The target was large ribosomal subunit protein uL6m from Reclinomonas americana: MSHIGSKQIKIPKNVSIDLSMNKIYVRGDLGKLELPLNNINIHLKNIENDQFLILDPINTGTKKQKTASYIMWGTYRTLIENMLIGVSKGYSKTIELVGVGYKAQLIDKKLVLKIGFSIEINYEIPSDIKVDCSRSNIIVISGIDKQKVNQVAAEIRLLRKPEPYKGKGIRYLGEVIRLKEGKKK

The starting design was a 123-residue nanobody: DVQLVESGGGLVQPGGSLRLSCAASGRTFSLYFMGWFRQAPGKEREFIGAINKTGTIKYYALSEYGRFTISRDNSKNTLYLQMNSLRPEDTAVYYCAASNRNGSVKAEQYDYWGQGTLVTVSS

Co-folded model of the target and the binder:
């Protein structure tokens, strides 16, 4: 049985929570996020000068419903913790272009990529995502929604996955690429 | 099968603008990778640009970055090509194309084609 879902979640002082019948709304200095709630009970608890979120699995209903609620219990905790961090501190993901002549450039909120094709690729940056290309081979992606930041990074990486022989392509910073030995001479 | 019909072509003066549309029918438009090509008289068909299924990734031929903008509206089943600062050498029949797969700059990777719309840039 997982202990992750049983722990109280401390709400940072600069973050506010709004609970409705089937949603949680999280607001902080960097923005706001919402999350639909299913098969989970969530309530606020004040301890001294701090607020905490308490997540409880549903303990009524069929055996199948109770089991589903327990499985989702840890998932909801992780999602809500990510939202708290996102609206207060934010998230970033760094990706790296590896290859001769590969370049990234930010022009009028479009990410312009030259990655070994005979064409130019323009990635339209979502309005809730910020991109920095100070160095032409490094792309820093940031925002308040952890999933959105990771999704954008993954979409860009998919434009040219690292190939297994020379490692050329787009990779996450620090990603280990196992290189295959080529056919012998 | 998806059927594609281009529109918006016509005569325009150098430096002018046109917006081409490609209406899709038959199968669900949002399932297709879409492209624009053109063919001038006596020349081979030339790739202009392409757009992924969601519209978040756009591909442009190097010959015209900055002047042309590809976009799509999946709710209206329509692909667009905004052409600005038109020149006489832009005179061609413009085609939209669709691919079931991840398309590319190669016309052979597109499975469905419109009949084209003529754009003439002349003073």
């Amino acid at each position: 049985m997982s202990h992750i879902g049983s722990k109280q979640i401390k709400i940072p002082k600069n973050v506010s929570i709004d609970l409705s019948m089937n949603k949680i709304y999280v607001r902080g200095d960097l923005g706001k996020l919402e999350l639909p709630l299913n098969n989970i009970n969530i309530h606020l608890k004040n301890i001294e000068n701090d607020q905490f979120l308490i997540l409880d699995p549903i303990n009524t209903g069929t055996k199948k419903q109770k089991t589903a609620s327990y499985i989702m219990w840890g998932t909801y905790r992780t999602l809500i913790e990510n939202m708290l961090i996102g609206v207060s501190k934010g998230y970033s993901k760094t990706i790296e272009l590896v290859g001769v002549g590969y370049k990234a450039q930010l022009i009028d909120k479009k990410l312009v990529l030259k990655i070994g094709f005979s064409i130019e690729i323009n990635y339209e940056i979502p309005s809730d995502i910020k991109v920095d290309c100070s160095r032409s081979n490094i792309i820093v992606i940031s925002g308040i929604d952890k999933q959105k930041v990771n999704q954008v990074a993954a979409e860009i990486r998919l434009l040219r996955k690292p190939e297994p022989y020379k490692g050329k392509g787009i990779r996450y910073l620090g990603e280990v690429i196992r290189l295959k030995e080529g056919k012998k001479k | 099968d998806v059927q594609l019909v281009e529109s918006g072509g016509g005569l325009v003066q150098p430096g002018g603008s046109l917006r081409l549309s490609c209406a899709a029918s038959g199968r669900t438009f949002s399932l297709y990778f879409m492209g624009w090509f053109r063919q001038a008289p006596g020349k081979e068909r030339e790739f202009i640009g392409a757009i992924n299924k969601t519209g978040t990734i756009k591909y442009y031929a190097l010959s015209e970055y900055g002047r042309f903008t590809i976009s799509r509206d999946n709710s209206k089943n329509t692909l667009y090509l905004q052409m600005n600062s038109l020149r006489p050498e832009d005179t061609a029949v413009y085609y939209c194309a669709a691919s079931n797969r991840n398309g590319s700059v190669k016309a052979e990777q597109y499975d469905y084609w419109g009949q084209g719309t003529l754009v003439t840039v002349s003073s």

The site centred on a target strand running from Ile119 to Glu124, with Phe117 and Ser118 in the preceding loop and Leu159 in a nearby helix. Residues are numbered sequentially along each chain, not by an antibody scheme. The binder lay along this strand, its Thr56, Lys58 and Tyr60 forming backbone hydrogen bonds with target Glu124, Asn122 and Glu120, respectively. In the binder's CDR2, Ile57 rested against target Tyr123 and Leu159, and Tyr59 against target Ile121. Binder Phe47 and Leu62 in the framework and Val105 in CDR3 gathered around target Ile119.

All structures and outcomes here were predicted by computation, not measured, and real binding may differ.

The first variant of the binder, Lys58→Arg + Tyr59→Phe, was a far poorer predicted binder than the start. Lys58 had formed a salt bridge with target Glu124, and Tyr59 had covered target Ile121. Although the edits preserved both charge and aromatic ring, the variant could not be placed reliably on the target.

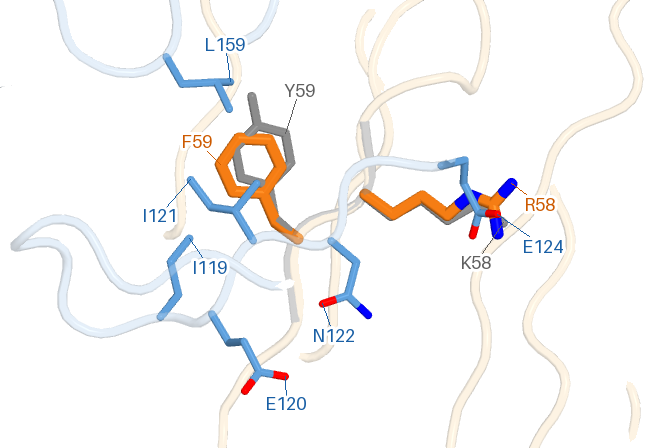
Lys58→Arg + Tyr59→Phe overlaid on the earlier pose near target Ile121, Asn122 and Glu124, with old side chains gray, new ones orange and target residues blue. Only one of the repeated predictions is pictured each time, with dashes for its possible hydrogen bonds; the description keeps to bonds found in a majority of the models.

Gly55→Arg + Val105→Ile outperformed the start in silico by a wide margin and became the best design so far. Valine had touched only target Ile119, whereas isoleucine, one carbon larger, also reached Phe117. Gly55 had grazed target Glu124, and arginine made no lasting contact, so fuller hydrophobic packing at position 105 was the likelier source of the gain.

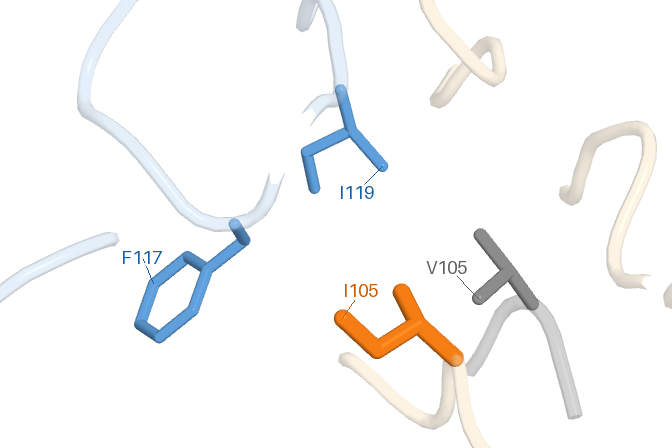
Val105→Ile beside target Phe117 and Ile119.

On this new background, Lys58→Ser + Tyr59→Glu was predicted to be very harmful. The old residues had supplied a backbone bond to target Asn122 and packing against Ile121, but no dependable pose emerged for the variant. Setting a carboxylate against a hydrophobic side chain was plausibly costly.

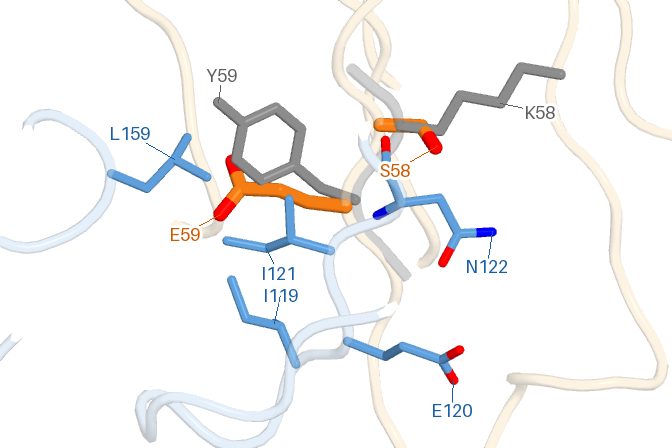
Lys58→Ser + Tyr59→Glu overlaid on the earlier pose near target Ile121 and Asn122.

Lys58→Thr + Ser104→Ala gave a better predicted binder, and both edits were carried forward. Threonine kept the backbone bond to target Asn122, by then the lysine's only steady contact. Position 104 had no stable contact before or after, and binder Tyr60 lost its packing against Asn122. The contacts did not explain the gain, though β-branched threonine favors an extended backbone and may have steadied the strand pairing.

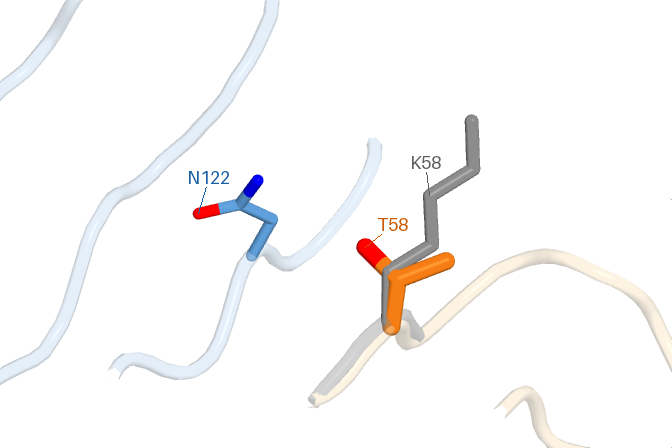
Lys58→Thr beside target Asn122.

Thr58→Gly + Ser99→Ala underperformed the best design so far in silico. The backbone bond to target Asn122 survived, position 99 still had no regular partner on the target, and binder Tyr59 and Tyr60 even gained packing against target Ile119 and Asn122, respectively. Glycine's flexibility, or a change within CDR3, may have outweighed those additions.

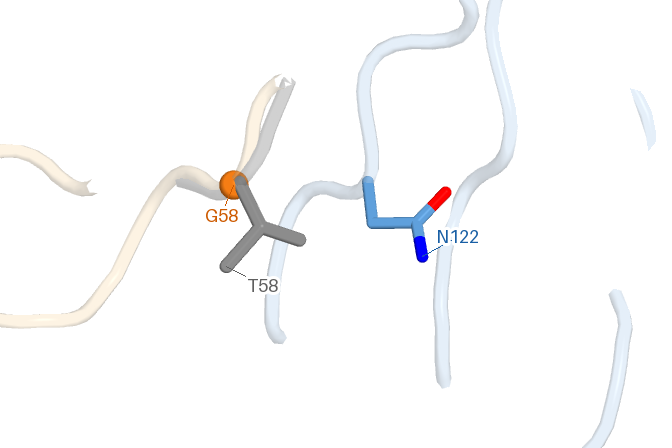
Thr58→Gly beside target Asn122.

Ile57→Phe + Ile105→Gln was predicted to be strongly harmful. Ile57 had lain against target Tyr123 and Leu159, and Ile105 against Phe117 and Ile119. With both replaced, the binder's placement became uncertain. The ring may have crowded the first hydrophobic patch, while a polar amide probably suited the second poorly.

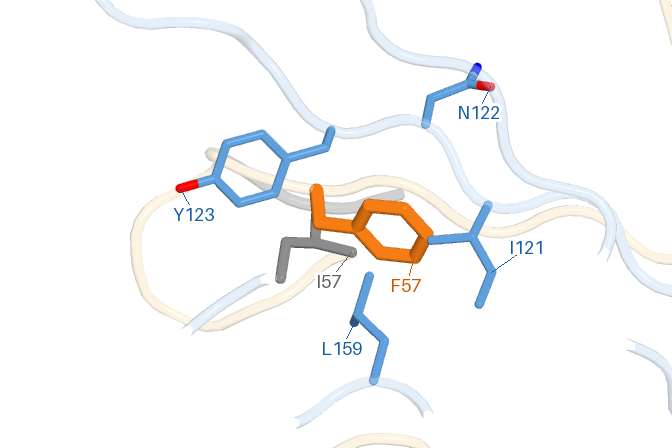
Ile57→Phe overlaid on the earlier pose near target Tyr123 and Leu159.

Ile57→Phe + Tyr59→Leu made a much poorer predicted binder. The original pair had covered target Ile121, Tyr123 and Leu159, and the new pair yielded no trustworthy complex. Both replacements were hydrophobic, which suggested that this surface required a particular shape as well.

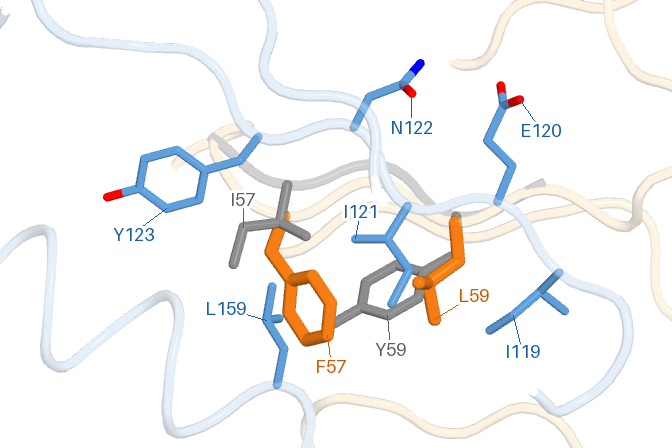
Ile57→Phe + Tyr59→Leu overlaid on the earlier pose near target Ile121, Tyr123 and Leu159.

Arg55→Gly + Asn102→Leu was predicted to be harmless, but offered no advantage and was not kept. In the best design so far, Arg55 only brushed target Glu124. Glycine made no persistent contact, nor did either residue at 102. This supported the inference that Ile105 had mattered more than Arg55 when the two arrived together.

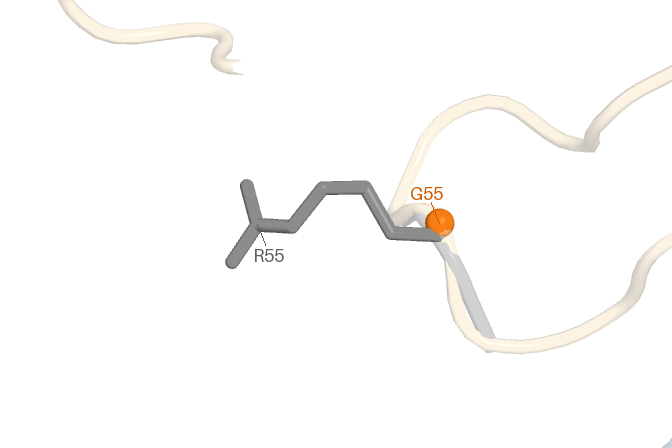
Arg55→Gly, with no target residue near enough to be drawn.

Arg55→Gly + Thr58→Ala underperformed badly in silico. The pose shifted, and position 58 exchanged its backbone bond to target Asn122 for a glancing touch. Binder Leu62 lost a backbone bond to target Ser118, and Ile105 came away from target Ile119. Since Gly55 had just been tolerated, alanine was the likelier cause, although the contacts did not explain why glycine at 58 had been less disruptive.

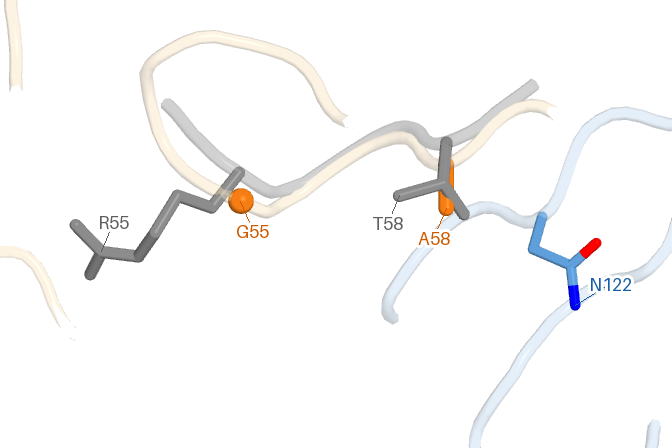
Arg55→Gly + Thr58→Ala with target Asn122.

With Tyr59→Lys + Ile105→Val, the design became a far poorer predicted binder. The edited residues had packed against target Ile121, Phe117 and Ile119, and the variant had no well-defined pose. Valine had supported one in the starting design, so suspicion fell more on lysine, a flexible, charged substitute for a broad ring.

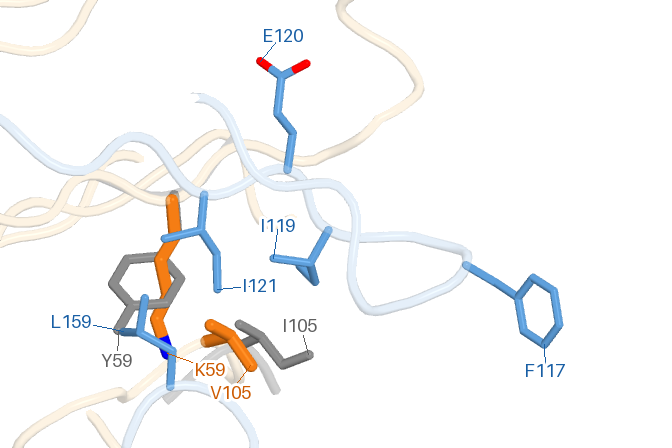
Tyr59→Lys + Ile105→Val near target Phe117, Ile119 and Ile121.

Tyr59→Pro + Ile105→Pro was predicted to be severely harmful. The same hydrophobic contacts were at stake, and no reliable arrangement was found. Proline offers less reach than either original residue and restricts the backbone, which could have distorted the paired strand or CDR3.

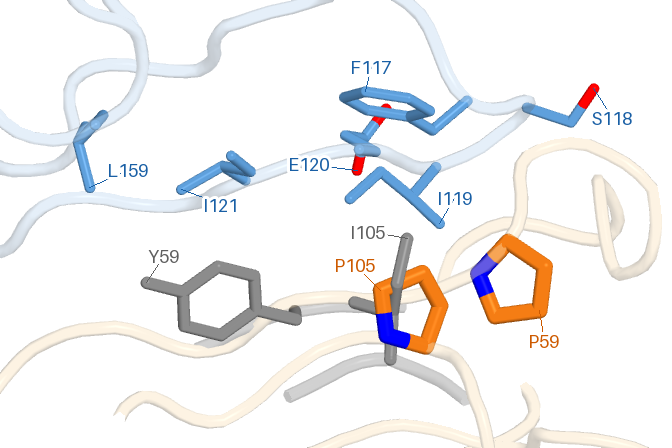
Tyr59→Pro + Ile105→Pro overlaid on the earlier pose near target Phe117, Ile119 and Ile121.

Thr58→Pro + Tyr59→His greatly underperformed the best design so far in silico, and its position on the target was unresolved. Proline lacks the amide hydrogen used in strand pairing, so it may have broken the link to target Asn122. Histidine also offered target Ile121 a smaller, more polar ring.

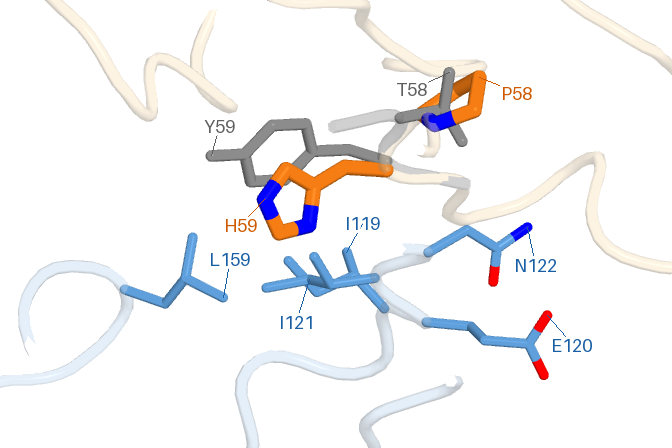
Thr58→Pro + Tyr59→His overlaid on the earlier pose near target Ile121 and Asn122.

Thr58→Leu + Asn100→Gly produced a poorer predicted binder. Leucine kept the backbone bond and added packing against target Asn122 and Glu124, while binder Tyr60 regained its contact with Asn122. Position 100 had no steady contact in either form. Leucine may have gained little from such polar neighbors, or glycine may have loosened CDR3.

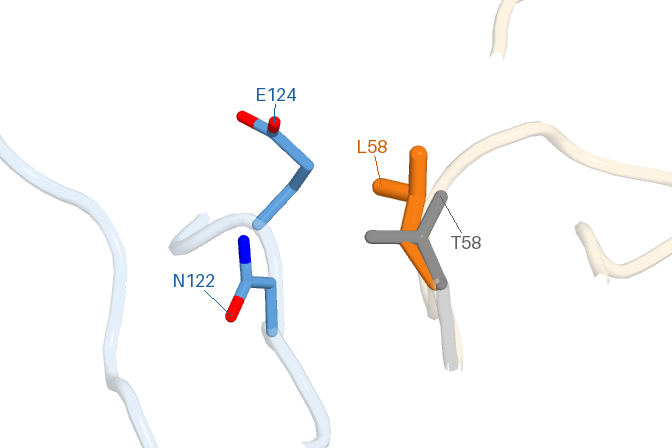
Thr58→Leu beside target Asn122 and Glu124.

Thr58→Ser + Tyr59→Leu was predicted to do considerable harm, and no convincing pose remained. Serine could in principle have kept the backbone bond to target Asn122, but it lacks threonine's branching, and leucine may have been unable to reproduce tyrosine's flat face against target Ile121.

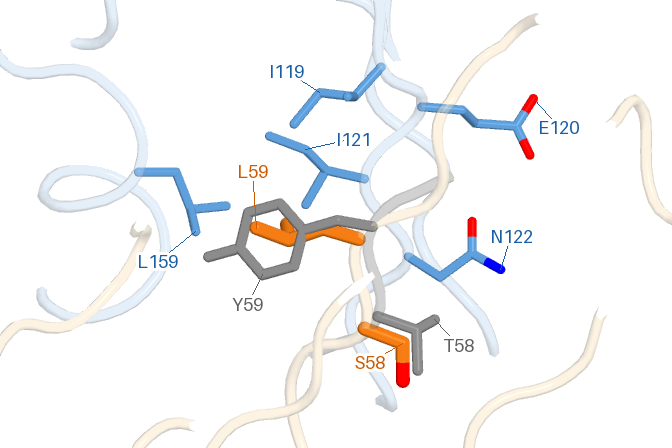
Thr58→Ser + Tyr59→Leu near target Ile121 and Asn122.

Thr58→Lys + Arg101→Gly underperformed heavily in silico. Thr58 had bonded to target Asn122, Arg101 had made no consistent contact, and the variant could not be positioned with confidence. Lysine had paired with the strand in earlier designs, so its return seemed insufficient to explain so large a loss. Arg101 may have helped to shape CDR3.

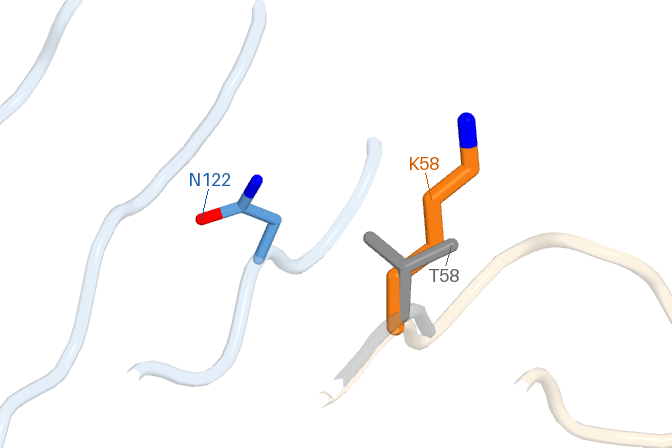
Thr58→Lys overlaid on the earlier pose beside target Asn122.

Thr56→Lys + Tyr59→Lys was a much poorer predicted binder, with no settled placement. Thr56 had paired with the backbone of target Glu124, and Tyr59 had lain on Ile121. Lysine can make the same backbone bond, so loss of the ring was a plausible cause, though the edit at 56 could have contributed.

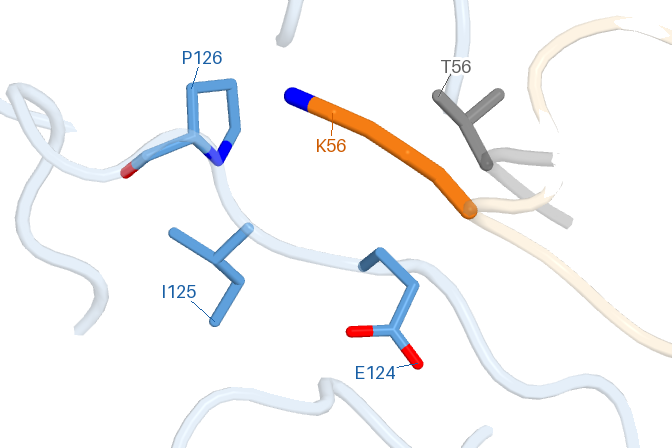
Thr56→Lys overlaid on the earlier pose near target Glu124, Ile125 and Pro126.

The best design overall carried Gly55→Arg + Lys58→Thr + Ser104→Ala + Val105→Ile. It was a far better predicted binder than the start, and its interface was modelled with moderate confidence.

Its sequence was: DVQLVESGGGLVQPGGSLRLSCAASGRTFSLYFMGWFRQAPGKEREFIGAINKTRTITYYALSEYGRFTISRDNSKNTLYLQMNSLRPEDTAVYYCAASNRNGAIKAEQYDYWGQGTLVTVSS

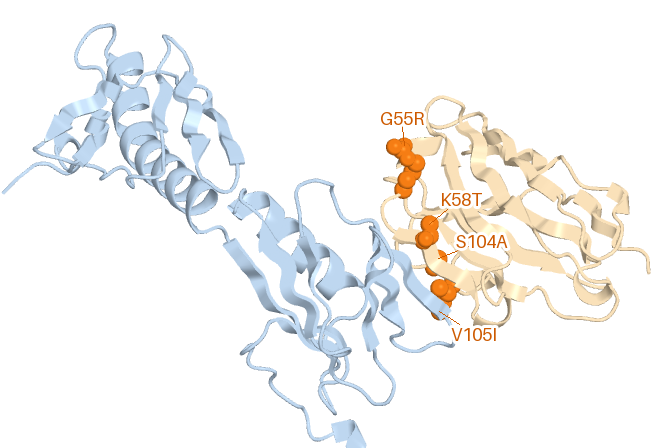
The final complex, with the target pale blue, the binder pale orange and side chains that differ from the start as orange spheres.

Against this target, the predictions favored a binder that paired with the strand and covered the hydrophobic side chains along it. Binder Thr56, Thr58, Tyr60 and Leu62 supplied backbone bonds to target Glu124, Asn122, Glu120 and Ser118, respectively. At position 58, strand-favoring threonine fared best and lysine was workable, while variants with glycine, alanine, leucine, serine or proline lost ground.

For packing, the predictions favored a branched aliphatic residue, isoleucine, at binder position 57 against target Tyr123 and Leu159, and another at 105 spanning target Phe117 and Ile119, with binder Phe47 and Leu62 also covering Ile119. Tyrosine was preferred at 59 against target Ile121, as every variant that replaced it fared far worse, even with phenylalanine. Binder positions 55 and 102 appeared permissive. Because edits always came in pairs, these preferences remained inferences, but they argued against charged or small polar side chains on the hydrophobic patches, extra bulk at 57, proline in the paired strand, and glycine at 100 or 101 in CDR3.